The binder covers a surface formed by the N-terminal strand, several helical segments and the adjoining loops of its target, the 3-deoxy-D-manno-octulosonate 8-phosphate phosphatase KdsC from Aeromonadales.

The target sequence is: MLKVNTCYGRIDAEFMTRLSSVKLMAFDVDGTITDGGIIYDSTDLELKRFNTKDGFGIAALVKEGIECAVITGRTAHLTQRRMNDLHVQHVIQGEKSKNVALTELCEKLNISLDEAVCIGDDLNDMPMFRVAGLSVCPHDAHPFIKKQADYITTCNAGYGAVRELCDLILISKGILNPDGGFADERY

The starting design is a minibinder of 63 residues: RIEPGRDYTAEIRTPEGEIIILKIVQVRPNPDGKTLEIRIVAFIIDPARGTVRLETEVRTVPQ

This is the structural model for those sequences.
Amino acid sequence: MLKVNTCYGRIDAEFMTRLSSVKLMAFDVDGTITDGGIIYDSTDLELKRFNTKDGFGIAALVKEGIECAVITGRTAHLTQRRMNDLHVQHVIQGEKSKNVALTELCEKLNISLDEAVCIGDDLNDMPMFRVAGLSVCPHDAHPFIKKQADYITTCNAGYGAVRELCDLILISKGILNPDGGFADERY
Amino acid sequence: RIEPGRDYTAEIRTPEGEIIILKIVQVRPNPDGKTLEIRIVAFIIDPARGTVRLETEVRTVPQ
């Protein structure tokens, strides 16, 4: 099996080739850009811990004109706040049918589902996995999800799993070198 | 003529036995309104070694 050497290891060349055609990344919140912890303070104020590494990757995709969509069954104002900070173009919360949401978004954007990659961690992400052209999960995703995904990240959820996918997309498009540095000298 | 949103892929075989898959992976209109910036990735397959390397080129072309 042919492999591409990257800073995340040796990656299947077929996966990288298909990533190079991706125009949209769809992702979940809890257990994907967070570690899955549900945190309340003593007044029942909900907290979420987001990772700046994931934020950098998502913002980089947006800056390069790649569509980013969060699709989550839960609703939280702080999710909207975080997505605004990152300039995420599509924020879909309270969603019960992730396959329908993703399909309708792709139709709206004139993007084929074969040009969409999704990342999710648990059984409620299976509808998205079934319709997206590529499916990805964090290293610590549910065992069934790990068997279904086209790629399992080396990073855990909330600790760079989404960043890893962002970087692989950018590597596949030549925006990052395989070592993870930008191909131009922007930094 | 390159149209935004269309997939473009080409295969080239070298005399040395390499297989090169060229893909347009990004097309963006330039601010001048007259040209496009295109990014091309070459997936360079060496079947004898079982390796793939990536090379990238950015070009400006007329709309």
């Amino acid at each position: 099996m042919l492999k591409v050497n990257t800073c995340y290891g040796r990656i299947d060349a077929e996966f990288m080739t298909r990533l190079s055609s991706v125009k949209l990344m769809a992702f979940d919140v809890d257990g994907t850009i967070t570690d899955g912890g549900i945190i309340y303070d003593s007044t029942d104020l909900e907290l979420k811990r987001f990772n700046t590494k994931d934020g950098f990757g998502i913002a980089a995709l947006v800056k390069e004109g790649i569509e980013c969509a969060v699709i989550t069954g839960r609703t939280a104002h702080l999710t909207q706040r975080r997505m605004n900070d990152l300039h995420v173009q599509h924020v879909i919360q309270g969603e019960k049918s992730k396959n329908v949401a993703l399909t309708e978004l792709c139709e709206k954007l004139n993007i084929s589902l074969d040009e969409a990659v999704c990342i999710g961690d648990d059984l409620n992400d299976m509808p998205m996995f079934r319709v997206a052209g590529l499916s990805v999960c964090p290293h610590d995703a549910h065992p069934f999800i790990k068997k279904q995904a086209d790629y399992i990240t080396t990073c855990n959820a909330g600790y760079g799993a989404v960043r890893e996918l962002c970087d692989l997309i950018l590597i596949s498009k030549g925006i990052l070198n395989p070592d993870g540095g930008f191909a131009d000298e922007r930094y | 003529r390159i149209e935004p949103g269309r997939d473009y892929t080409a295969e080239i075989r070298t005399p040395e036995g390499e297989i090169i898959i060229l893909k347009i992976v990004q097309v963006r209109p330039n601010p001048d309104g007259k040209t496009l910036e295109i990014r091309i990735v070459a997936f360079i397959i060496d079947p004898a070694r079982g390796t793939v390397r990536l090379e990238t080129e950015v070009r400006t072309v007329p709309q």

All structures and binding outcomes here are computed rather than measured. Each mutant is made from, and compared with, the running best, which is initially the starting design.

## K23E

The K23E mutation, in the binder's second strand, is expected to reduce affinity greatly. The lysine lies against target T17 and hydrogen-bonds to its backbone and to target S20 and S21. Glutamate is shorter, oppositely charged and unable to donate such bonds, any of which may explain why the mutant has no reliable binding mode. Lysine stays.

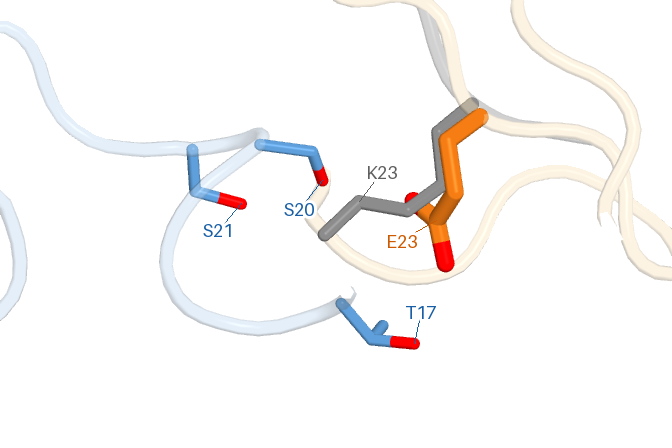
Binder K23E beside target T17, S20 and S21, with the old side chain gray, the new one orange and target residues blue. Here and below, any dashes link polar atoms that lie close in one sampled model; only those that persist from model to model count as bonds in the text.

## V25A and Q26L

Predicted binding is reduced when V25A, in a loop, is combined with Q26L, in the third strand. V25 rests against target S20 and K173, while Q26 hydrogen-bonds to target E64, including its backbone. Alanine offers less surface and leucine has no polar group, but the mutant cannot be placed with confidence and the effects are not separable. Neither mutation is kept.

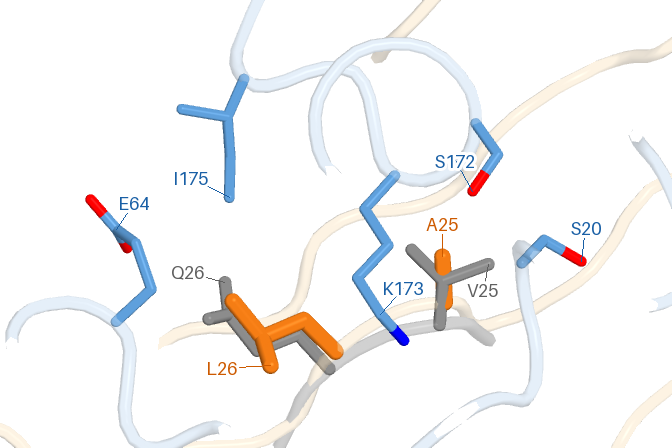
Binder V25A and Q26L with target S20, E64, S172, K173 and I175.

## T9E and Q26R

Pairing T9E with Q26R is expected to reduce affinity. T9, in the first strand, has no steady contact with the target, so suspicion falls on the arginine, which may be too long to reproduce glutamine's bonds to target E64 despite its complementary charge. The modelled complex is uncertain, however, and T9E may contribute. The starting design remains the running best.

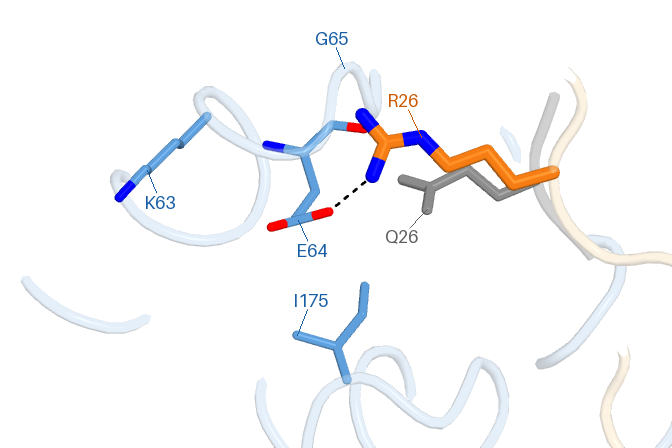
Binder Q26R near target K63, E64, G65 and I175.

## V25T and Q26H

With V25T and Q26H together, predicted binding is greatly improved. Threonine preserves valine's contact with target S20 and the backbone hydrogen bond to target K173, and adds a hydrogen bond to the S20 backbone. Histidine retains glutamine's bonds to target E64 and also nestles against E64, I66, K173 and I175. Each seems to suit a site that offers both polar partners and nonpolar surface.

Elsewhere, binder D7 gains a hydrogen bond to target S21, and binder E37 forms a salt bridge with target R186 while approaching the like-charged D184. Binder K23 loses its hydrogen bonds. The gain belongs to the pair of mutations, and this mutant becomes the running best.

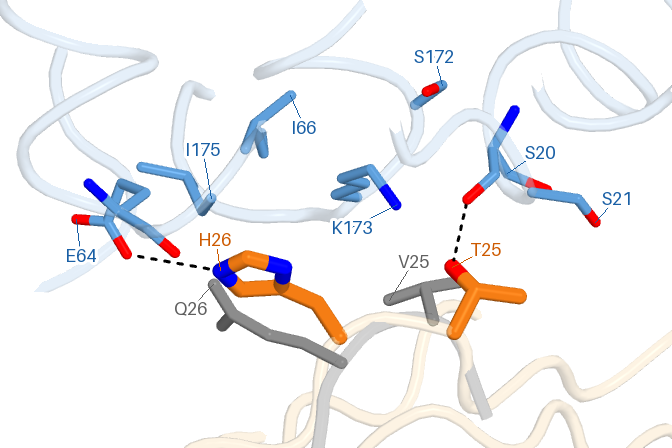
Binder V25T and Q26H among target S20, S21, E64, I66, K173 and I175.

## H26F and L54I

A large reduction in predicted binding follows H26F with L54I. Phenylalanine keeps a ring but lacks the nitrogens that let histidine bond to target E64. In the fifth strand, isoleucine branches closer to the backbone than leucine and may fit target V4 less well. Either could account for the poorly defined complex, and both are discarded.

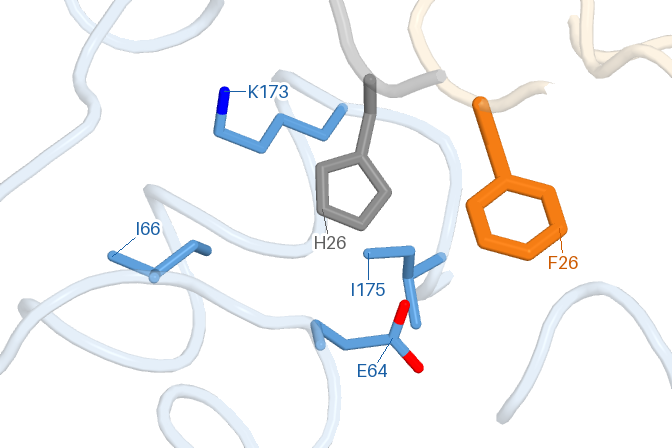
Binder H26F with target E64, I66, K173 and I175.

## K23L

K23L is expected to reduce affinity sharply. In the running best, this lysine simply leans on target T17, a role that leucine might seem able to fill, yet the mutant has no dependable placement. That contact alone does not explain so large a loss. The running best is unchanged.

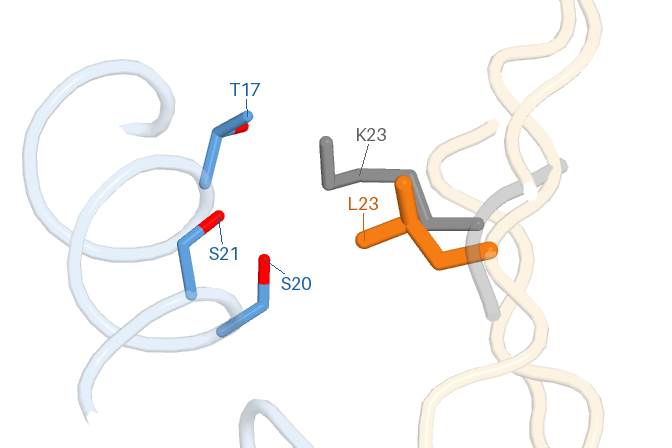
Binder K23L beside target T17, S20 and S21.

## I45Y

The I45Y mutation, in the fourth strand, is expected to enhance affinity. Both isoleucine and tyrosine lie against target L2, and no new partner appears. The broad aromatic face may cover that leucine better, although the contacts do not establish this. Y45 joins T25 and H26 in the running best.

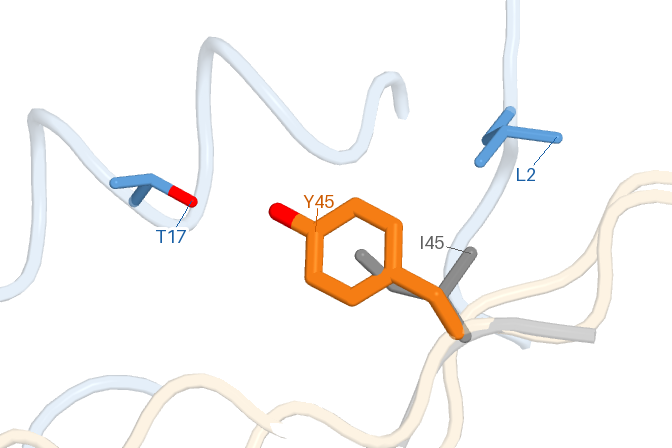
Binder I45Y with target L2 and T17.

## V41Y

Predicted binding is greatly reduced by V41Y, also in the fourth strand. Valine sits against target K173, whereas the tyrosine mutant finds no convincing position on the target. There may be room here only for a compact side chain, and valine is retained.

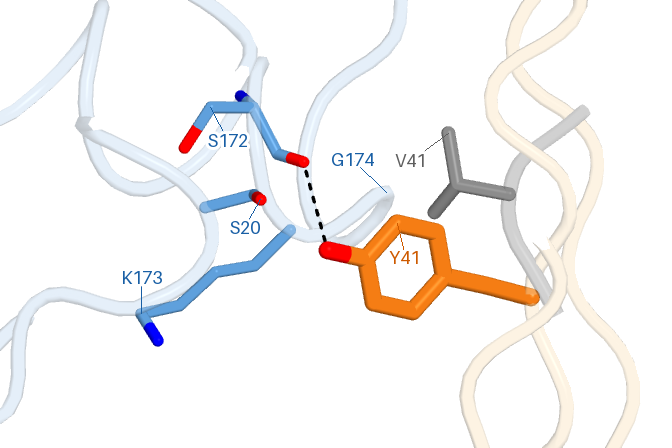
Binder V41Y near target S20, S172, K173 and G174.

## T25V

The reversion T25V is expected to reduce affinity by a wide margin. Valine has nearly the shape of threonine but lacks the hydroxyl that bonds to the backbone of target S20, and the modelled complex becomes unreliable. This single change shows that T25 matters to the prediction when H26 and Y45 are present, probably through that bond. Threonine stays.

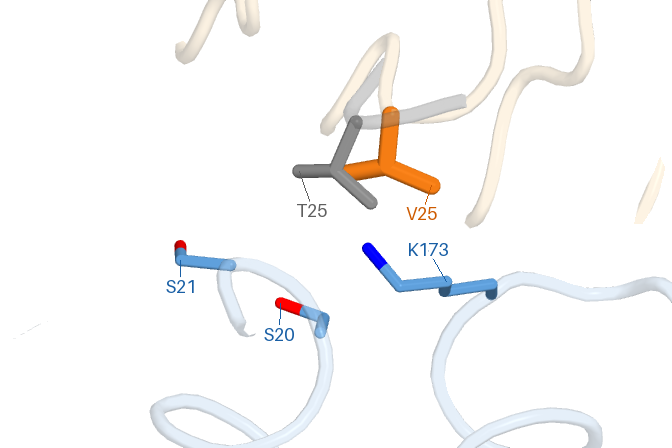
Binder T25V with target S20, S21 and K173.

## R39Y

For R39Y, in the fourth strand, predicted binding is strongly reduced. Arginine forms a salt bridge with target D184, hydrogen-bonds to the backbone of G174 and touches I175, although it also lies near the positive R186. Tyrosine rests against target G174 and I175 without those polar interactions.

Across the interface, binder D7 loses its bond to target S21 and binder T25 its bond to target S20, while binder K23 trades its packing against T17 for its original hydrogen bonds. The ring appears to be a poor substitute for arginine's charged group, and the mutation is dropped.

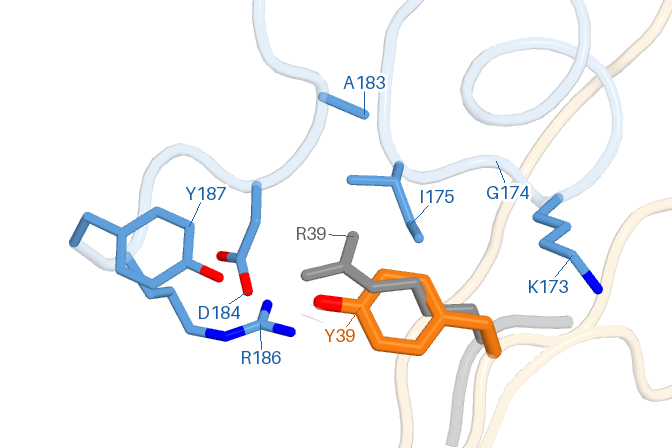
Binder R39Y among target residues including G174, I175, D184 and R186.

## D7R and H26F

Together, D7R and H26F are expected to reduce affinity greatly. The first reverses the charge of the loop residue that bonds to target S21, and the second removes the ring nitrogens available to target E64. No trustworthy complex emerges, and neither is carried forward. H26F is common to this mutant and the one with L54I, which implicates it without isolating it.

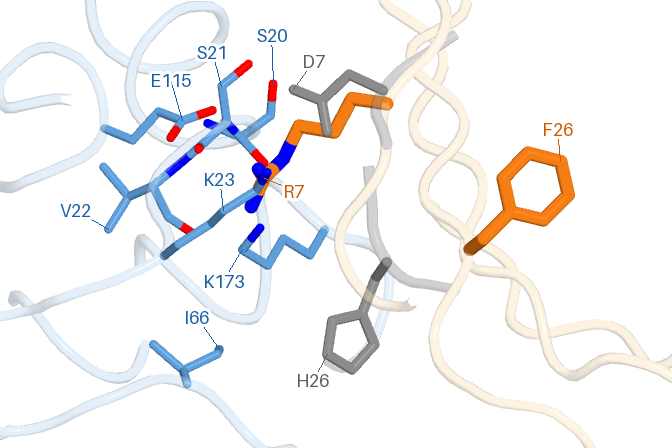
Binder D7R and H26F, laid onto the earlier design's pose, near target S21, K23, I66, E115 and K173.

## D46A

With D46A, predicted binding is reduced steeply, and the binder's position becomes uncertain. This fourth-strand aspartate only grazes target L2, so its contacts do not explain the result. It may instead support the binder's own conformation, and it is retained.

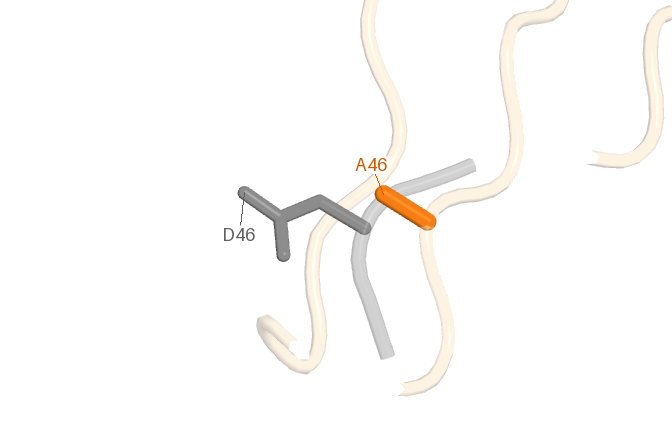
Binder D46A, with no target residue close enough to be drawn.

## K23L in the Y45 background

Made in the design that now carries Y45, K23L again greatly reduces predicted binding. As before, lysine's contact with target T17 gives way to an unresolved binding mode, so Y45 does not compensate. Lysine's reach or charge may matter, which would also fit K23E, and it stays.

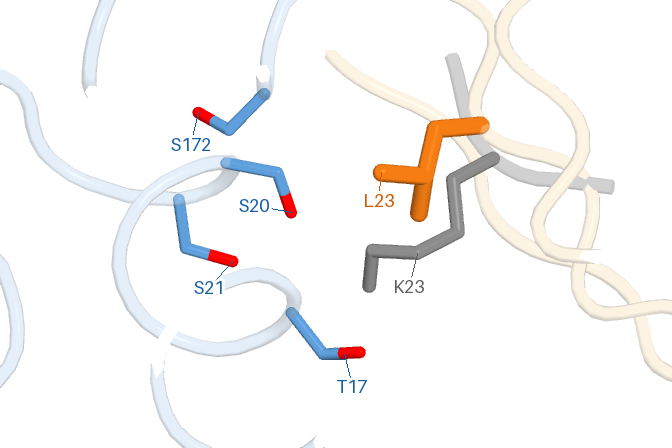
Binder K23L with target T17, S20, S21 and S172.

## E37R

The charge reversal E37R, in the fourth strand, is expected to reduce affinity severely. Glutamate pairs with target R186 while lying near D184. Arginine could in principle pair with D184 instead, but no credible arrangement is found, suggesting that attraction to R186 is the more important factor. The running best keeps E37.

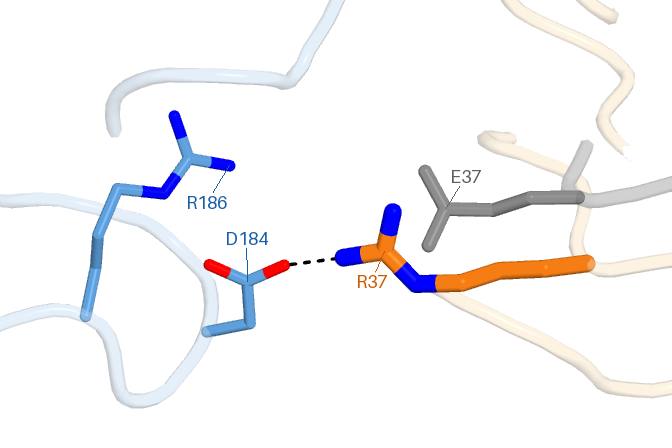
Binder E37R beside target D184 and R186.

## R28Y and V41Q

Predicted binding is much reduced in the mutant carrying R28Y and V41Q. From the third strand, R28 lies against target E64, forms a salt bridge with it and bonds to the backbones of K63 and E64. Tyrosine cannot supply that charge, while glutamine puts a longer, polar group where valine meets target K173. The complex is too uncertain to apportion the loss, and neither mutation is kept.

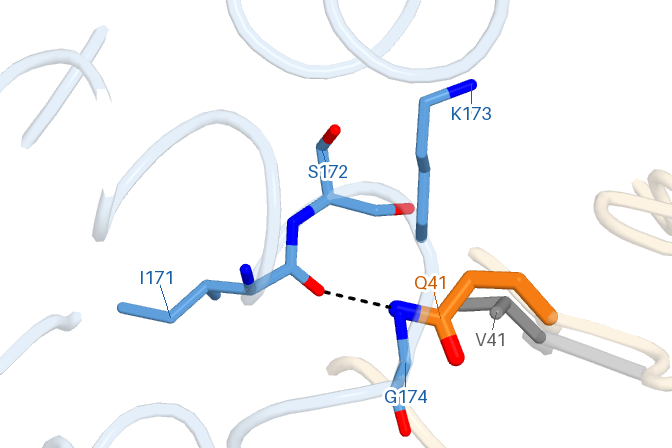
Binder V41Q near target I171, S172, K173 and G174.

## What the target favors

The best design overall carries V25T, Q26H and I45Y. Its interface is modelled with confidence, and its predicted binding is greatly improved over the start.

Its sequence is: RIEPGRDYTAEIRTPEGEIIILKITHVRPNPDGKTLEIRIVAFIYDPARGTVRLETEVRTVPQ

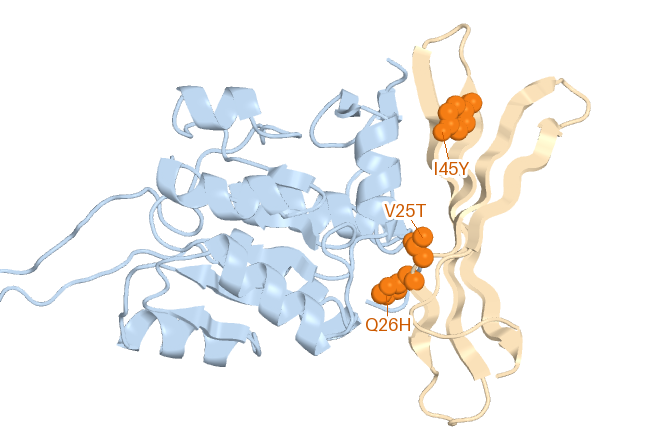
The final complex, with the target pale blue, the binder pale orange and the side chains that differ from the start as orange spheres.

The predictions favor side chains that both fit closely and hydrogen-bond at binder positions 25 and 26: threonine against target S20, and histidine against target E64, I66, K173 and I175. Around them, they favor complementary charges, with binder R28 facing target E64, R39 facing D184 and E37 facing R186. The evidence for H26 and R28 comes only from paired mutations.

Near the target's N terminus, the favored binder surface is nonpolar or aromatic. Y45 covers target L2, F43 meets M16 and T17, and V52 and L54 meet V4, while the fifth strand pairs backbone to backbone with target K3. Position 41 appears to need a compact residue such as valine.

The predictions disfavor bulk at binder position 41, removal of the hydroxyl at 25, and loss or reversal of the charges in the salt bridges. They also favor keeping binder K23 and D46, whose sparse contacts understate how much predicted binding suffers when they are replaced.